Fitting a helical minibinder to a Staphylococcus transposase family protein

An exposed sheet poses a mixed chemical problem. Its aromatic and aliphatic side chains invite burial, while the polar and charged groups among them need water or a replacement partner. The target here, a transposase family protein from Staphylococcus (possibly a single domain of it), presented such a surface to a 64-residue minibinder. All structures and outcomes below are predictions, with no laboratory measurement of affinity behind them.

Target sequence: MSNCIAETLEIKDENIILENRVERFSNGYITAKCYFGTLTYTPNHCENCGFPNENHRIVKNGKRQILIKVPKVSEVPTYISLKKQRFLCRQCHSTFVAQSEIVDKHCVISNNTKK

Starting binder sequence: QTAFERMFNRMQRVMDSMLSNGIDDAEELRDKLYAIMDEYPEVSDKELEMAFVFVMIMFMEAIQ

Co-folded model of the target and the binder:
């Protein structure tokens, strides 16, 4: 089933699931709205060492939240709070984070915390 | 003042301090906000999320 919010925001990444909610923020100087979503998938291999993801080699290891600025919705500055899945490779013990072209195309708060 | 109000005021003061010192590092702000949030286990997850997002948006709008 298509997500009406994803269509409105023109999000074309099946790995991004948007919540059916929007929050509005205002403080006398700014007014903005924010949508919420999660970016996750099952990696086929470790981005760092290249080993295939077999026998639970790559596991979920928390999420990293970023804020993406997107085109205004209803003339209001609009953001997406996106929780990106973080992964741990048991082979090389390194971590990496879920990727999406949507994140690359928009102005984002740079960040890689585990929360 | 509620726990939420105390937490939110602290988060805003950190943001304001960074802005007044010309610091535009969103990663630094986020890390500091998470540290503050950890001090307030009595604040609900929903309120934590809303406060975090609001302060980060205020910061992003200010540095643009």
């Amino acid at each position: 089933m298509s997500n009406c919010i994803a269509e409105t925001l023109e999000i074309k990444d099946e790995n991004i699931i948007l919540e059916n909610r929007v929050e509005r923020f205002s403080n006398g100087y700014i007014t903005a709205k924010c949508y919420f979503g999660t970016l996750t998938y099952t990696p086929n291999h470790c981005e760092n060492c290249g080993f295939p993801n077999e026998n639970h080699r790559i596991v979920k290891n928390g999420k990293r939240q970023i804020l993406i600025k997107v085109p205004k919705v209803s003339e209001v500055p609009t953001y997406i709070s996106l929780k990106k899945q973080r992964f741990l490779c048991r082979q090389c013990h390194s971590t990496f984070v879920a990727q999406s072209e949507i994140v690359d195309k928009h102005c984002v708060i740079s960040n890689n915390t585990k929360k | 003042q509620t726990a939420f109000e105390r937490m939110f005021n602290r988060m805003q003061r950190v943001m304001d301090s960074m802005l007044s010192n010309g610091i535009d590092d969103a990663e630094e702000l986020r890390d500091k906000l998470y540290a503050i949030m950890d001090e307030y286990p009595e604040v609900s997850d929903k309120e934590l999320e809303m406060a975090f997002v609001f302060v980060m948006i205020m910061f992003m709008e200010a540095i643009q």

At the start, the binder's third helix supplied most of the interface. Its Val53, Ile57 and Met60 covered a patch formed by target Phe25, Cys34, Tyr79 and Ile109. On either side, binder Glu49 paired with target Arg21 and Lys83, and binder Glu61 with target Lys69. Each step was made from, and compared with, the best design so far, called the working design.

The first step combined I57W and M60Y in helix 3 and was far inferior by the score. Binder Ile57 had rested against target Phe25 and Tyr79, and binder Met60 against target Tyr79 and Ile109. Two bulky rings may have crowded this patch, but the variant could not be placed reliably on the target, so its contacts were unknown.

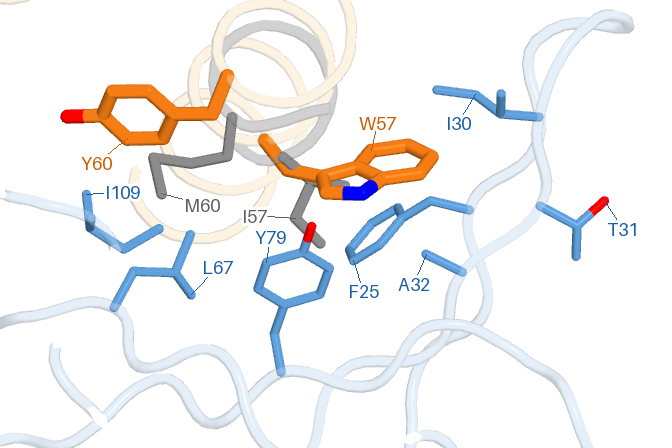
I57W and M60Y near target Phe25, Tyr79 and Ile109, with old side chains in gray, new ones in orange and target residues in blue. In every panel, a dashed line is a polar contact in that particular model; the discussion ignores those that don't recur across predictions.

Pairing A26G in helix 2 with I57M gave an inferior design by the score. Binder Ala26 had touched target Ile109, and again no dependable arrangement emerged for the variant. Glycine can loosen a helix, and methionine is more flexible than isoleucine, so either mutation could have contributed.

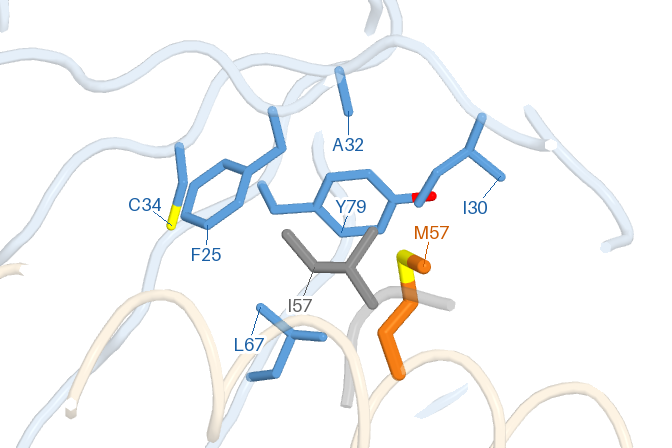
I57M beside target Phe25, Leu67 and Tyr79.

Q64I, at the binder's C-terminus, left the score essentially unchanged. A hydrogen bond to target Lys69 gave way to nonpolar contact with the same lysine, and binder Met58 reached target Asn27. The exchange appeared roughly even, and the glutamine stayed.

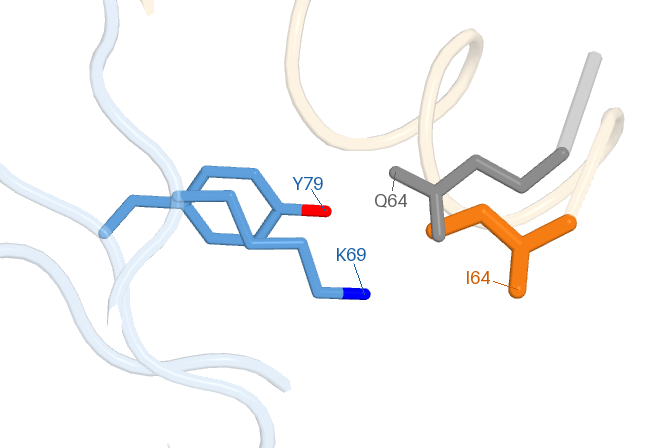
Q64I near target Lys69 and Tyr79.

With D31S in helix 2 and I57M, the design was far inferior by the score. Binder Asp31 had no lasting target contact, and the variant's placement was too uncertain to interpret. The recurrence of I57M cast suspicion on that mutation, although it had not been tested alone.

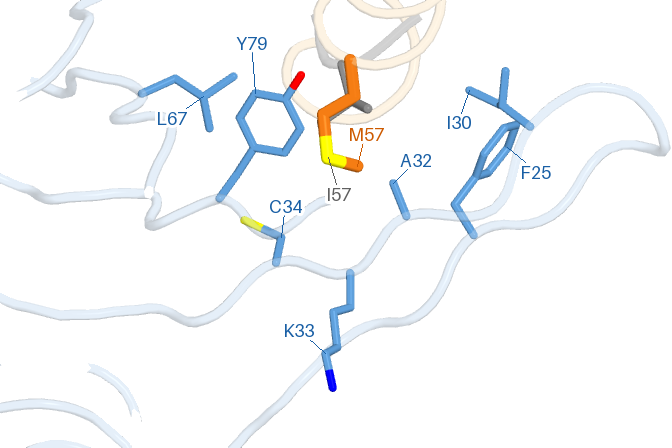
I57M among target Phe25, Cys34 and Tyr79.

Next came I57T and E61L, both in helix 3, which proved inferior by the score. The smaller threonine only grazed target Phe25, Ala32 and Leu67. The leucine met target Ala32 but could not reproduce the glutamate's salt bridge to target Lys69 or hydrogen bond to target Tyr79. Binder Gln64 also lost its bond to that lysine. Wider packing by binder Met58 apparently did not compensate.

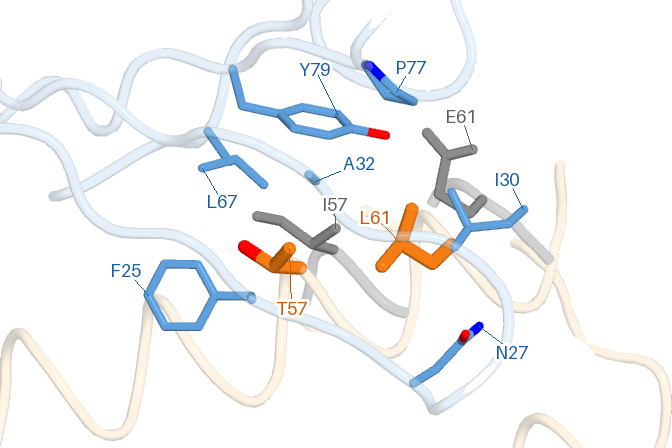
I57T and E61L with target Phe25, Ala32, Leu67 and Tyr79.

Two charge reversals in helix 3, K46E and E61K, produced a far inferior score. Binder Lys46 had lacked a stable partner, whereas Glu61 had paired with target Lys69. Repulsion between two lysines was a plausible cause, though no trustworthy model of the complex was available to show it. The starting sequence remained the working design.

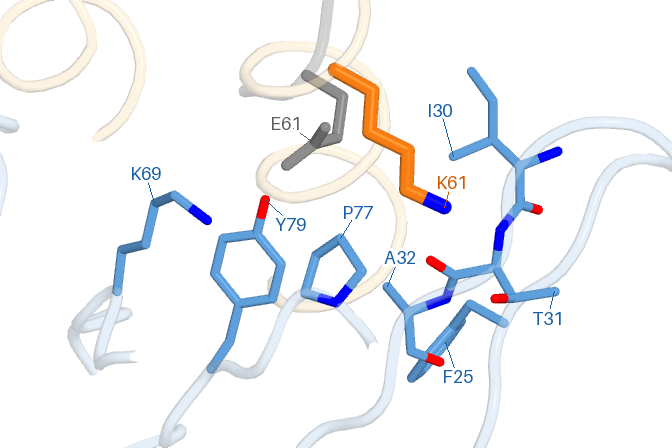
E61K near target Ile30, Lys69 and Tyr79.

Y34N, in helix 2, was superior by the score. The tyrosine had only brushed target Gln65, and the asparagine made no persistent contact in this model, while binder Met58 gained a contact with target Asn27. Removing a large, poorly engaged ring may have let the binder settle, but the contacts did not clearly explain the gain. Y34N entered the working design.

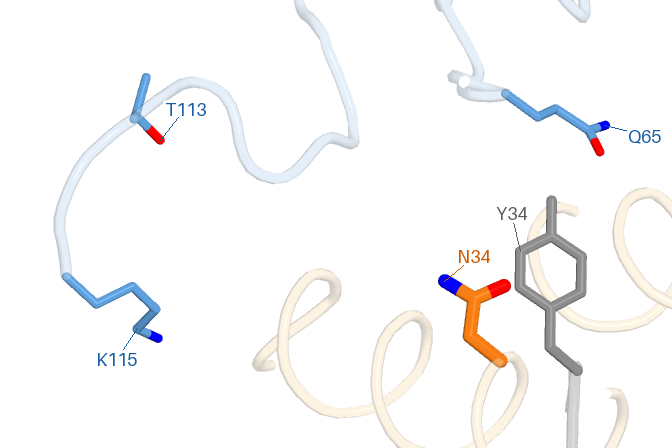
Y34N with target Gln65, Thr113 and Lys115.

On that background, M58S in helix 3 and Q64W were far inferior by the score. Binder Met58 had lain against target Phe25, Asn27 and Ile30, whereas the short serine scarcely reached the latter two. The tryptophan skimmed target Lys69 without the glutamine's hydrogen bond. Both positions gave up interactions, so neither could be singled out.

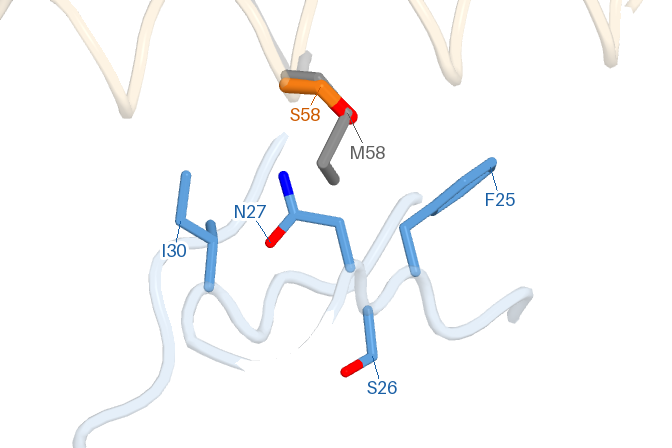
M58S beside target Phe25, Asn27 and Ile30.

V53T and M58Y, both in helix 3, yielded a far superior design by the score. Threonine kept the valine's contacts with target Phe25 and Cys34, added Phe36 and Ser81, and hydrogen-bonded to that serine. Being shaped like valine but carrying a hydroxyl, it seemed well suited to a polar spot amid nonpolar neighbors. Of the methionine's partners, the tyrosine kept only target Asn27. Elsewhere, binder Asp38 formed a salt bridge with target Arg64 and binder Ile57 reached target Leu67, while binder Met50 left target Glu23 and binder Glu61 lost its salt bridge. Both mutations were carried forward.

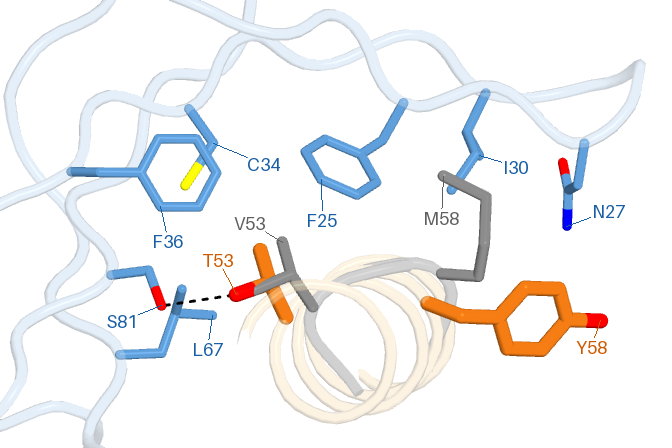
V53T and M58Y with target Phe25, Asn27, Phe36 and Ser81.

The following step introduced L48Q in helix 3 with the reversion Y58M, and the result was superior by the score. Where the leucine had made no steady contact, glutamine hydrogen-bonded to target Lys63, which also gained a salt bridge from binder Asp45. The restored methionine recovered target Phe25 and Ile30. Binder Met50 regained target Glu23, although binder Glu49 lost its pairing with target Lys83. Polar bonding and fuller packing could each have helped, and the working design now carried Y34N, L48Q and V53T.

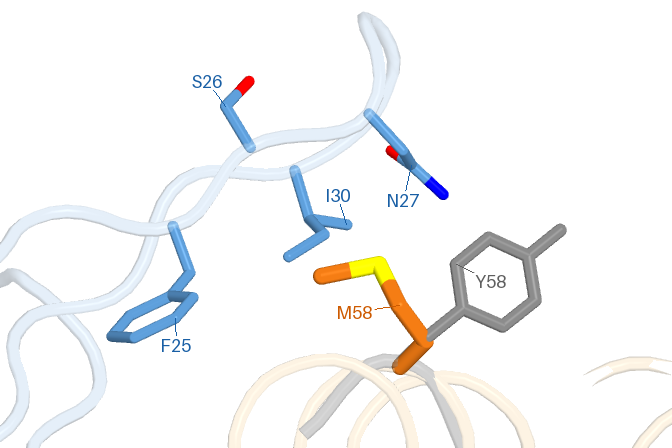
Y58M beside target Phe25, Asn27 and Ile30.

The score hardly moved with R30E in helix 2. Both side chains lay against target Ile66, and the glutamate added a hydrogen bond to the backbone of target Leu67, while binder Asn34 packed against target Gln65. The new bond may only have repaid the cost of stripping water from a carboxylate. The arginine was retained.

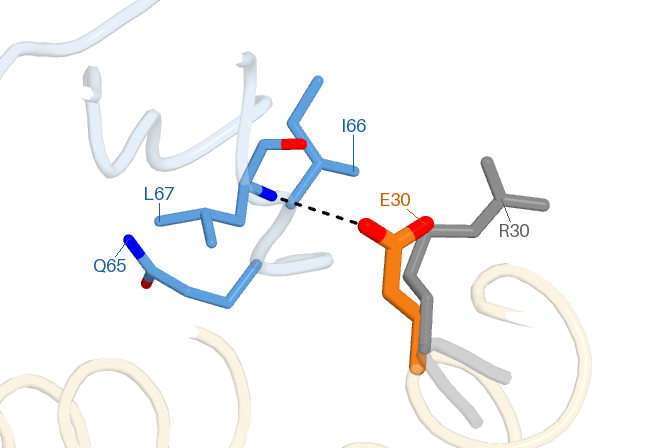
R30E alongside target Gln65, Ile66 and Leu67.

The reversion T53V, together with M56L in helix 3, was far inferior by the score. Valine touched target Phe25, Cys34 and Leu67 but lost Phe36 and the bond to Ser81. The leucine kept the methionine's contact with target Leu67 and added Ile109. Helix 2 also changed partners: binder Arg30 moved from target Ile66 to Ser110 and Asn111, and binder Asn34 and Asp38 lost their respective bonds to the target's Gln65 backbone and Arg64. Read alongside the earlier V53T step, this suggested that the hydroxyl mattered, although neither step isolated it.

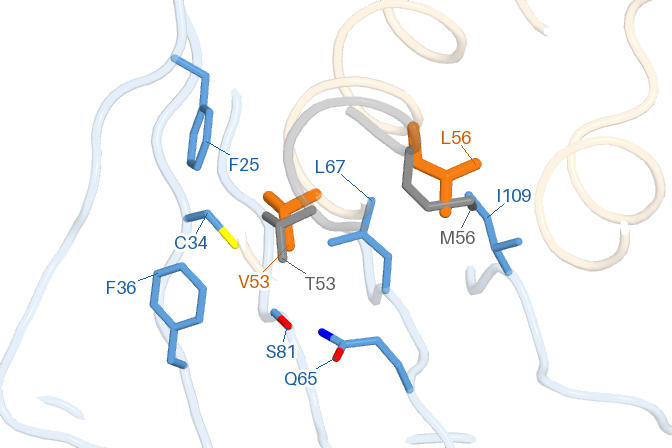
T53V and M56L with target Phe25, Leu67, Ser81 and Ile109.

Combining E49W in helix 3 with M56L gave a far inferior score. The tryptophan spread over target Glu19, Phe36, Gly37, Gln65 and Lys83 and hydrogen-bonded to Ser81, but the glutamate's salt bridge to target Arg21 disappeared. Binder Gln48 also lost its bond to target Lys63, while binder Leu56 stayed on target Leu67. Broader contact, even with a new salt bridge from binder Asp45 to target Lys83, apparently could not replace those polar links. M56L, shared with the previous step, might also have been responsible.

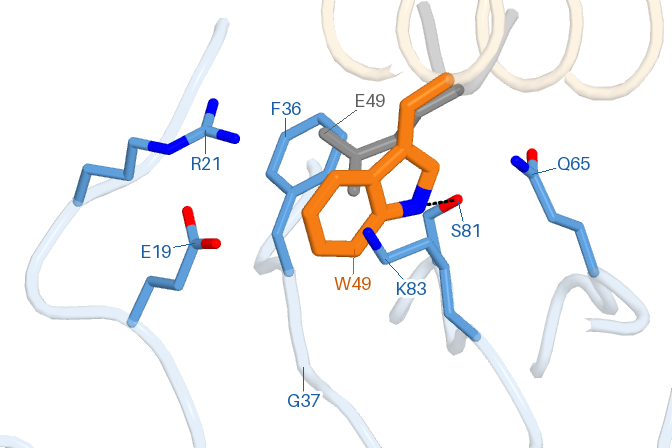
E49W among target Arg21, Phe36, Ser81 and Lys83.

Q12L in helix 1 and K46Y in helix 3 scored level with the working design. Binder position 12 had no regular target partner in either form. The tyrosine removed a positive charge from near target Arg21 but made only glancing contact with Arg21 and Glu23, suggesting that the repulsion had cost little. Neither mutation was kept.

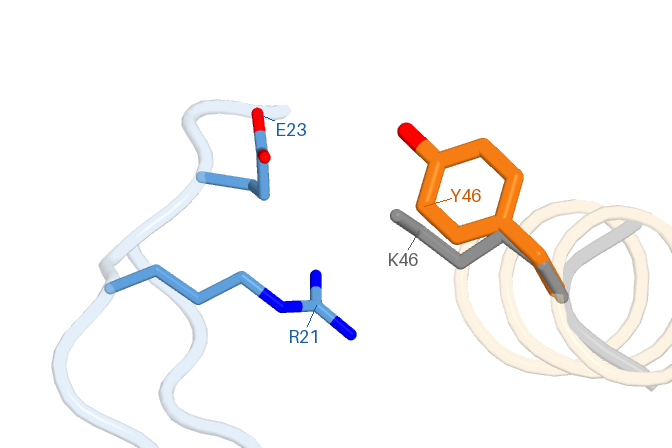
K46Y near target Arg21 and Glu23.

E27Y in helix 2 and F54Y in helix 3 made no appreciable difference to the score. Binder Glu27 was by then unengaged, and its replacement reached target Ile109. Either ring at binder position 54 rested on target Phe25, and binder Met58 added target Ser26. These extra contacts were perhaps too peripheral to matter, and the pair was set aside.

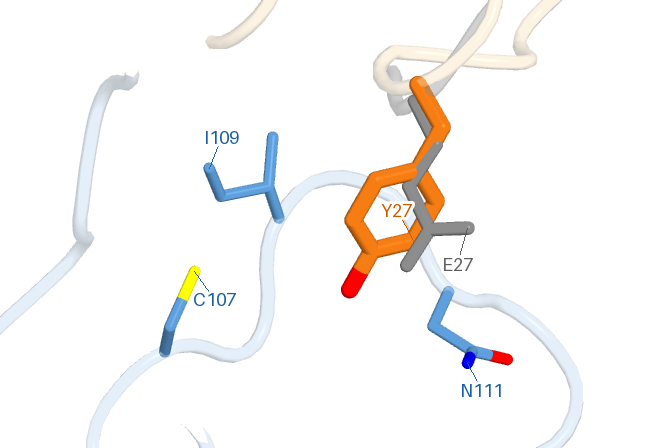
E27Y beside target Cys107, Ile109 and Asn111.

A26I in helix 2 with I63M in helix 3 was about equivalent by the score. The larger side chain at binder position 26 lost the alanine's contact with target Ile109, and position 63 had no consistent partner before or after. That small contact therefore seemed dispensable, and the working design stood.

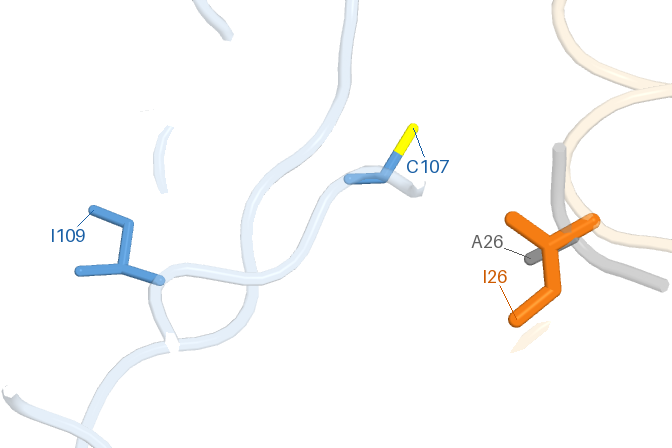
A26I near target Cys107 and Ile109.

The best design overall carried Y34N, L48Q and V53T. It was far superior to the start by the score, and its interface was predicted with confidence.

Final binder sequence: QTAFERMFNRMQRVMDSMLSNGIDDAEELRDKLNAIMDEYPEVSDKEQEMAFTFVMIMFMEAIQ

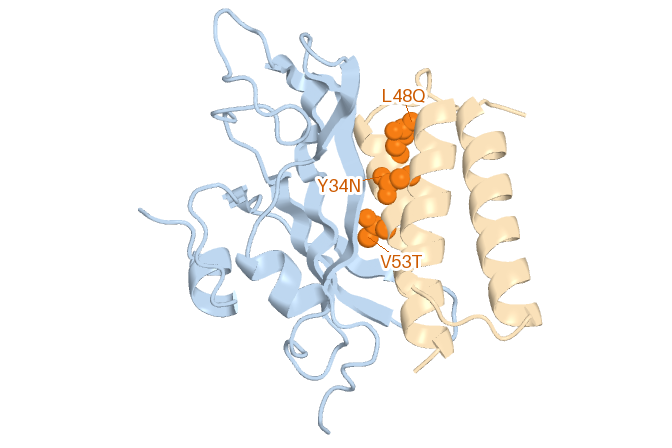
The whole final complex, with the target in pale blue, the binder in pale orange and the side chains changed by Y34N, L48Q and V53T as orange spheres.

The predictions favored a binder whose third helix laid a nonpolar stripe across the target's strands. Branched Ile57 covered target Phe25, Cys34, Leu67 and Tyr79, flexible Met58 spanned target Phe25, Asn27 and Ile30, and binder Met50, Phe52, Phe54, Met56 and Met60 completed the packing. Within the stripe, the best-scoring designs had a small hydroxyl-bearing residue, Thr53, facing target Ser81.

Around that core, they favored acidic or amide partners for the target's basic groups: binder Glu49 for target Arg21, Glu61 for Lys69, Asp45 and Gln48 for Lys63, and Asp38 for Arg64. At binder position 34, compact asparagine was preferred to tyrosine and reached the target's Gln65 backbone in the final model. The changes to avoid, all inferred from paired mutations, were replacing Ile57 or Met56, putting a ring at position 60, shrinking Met58 to serine, removing the Thr53 hydroxyl, and giving up the negative charge at position 49 or 61.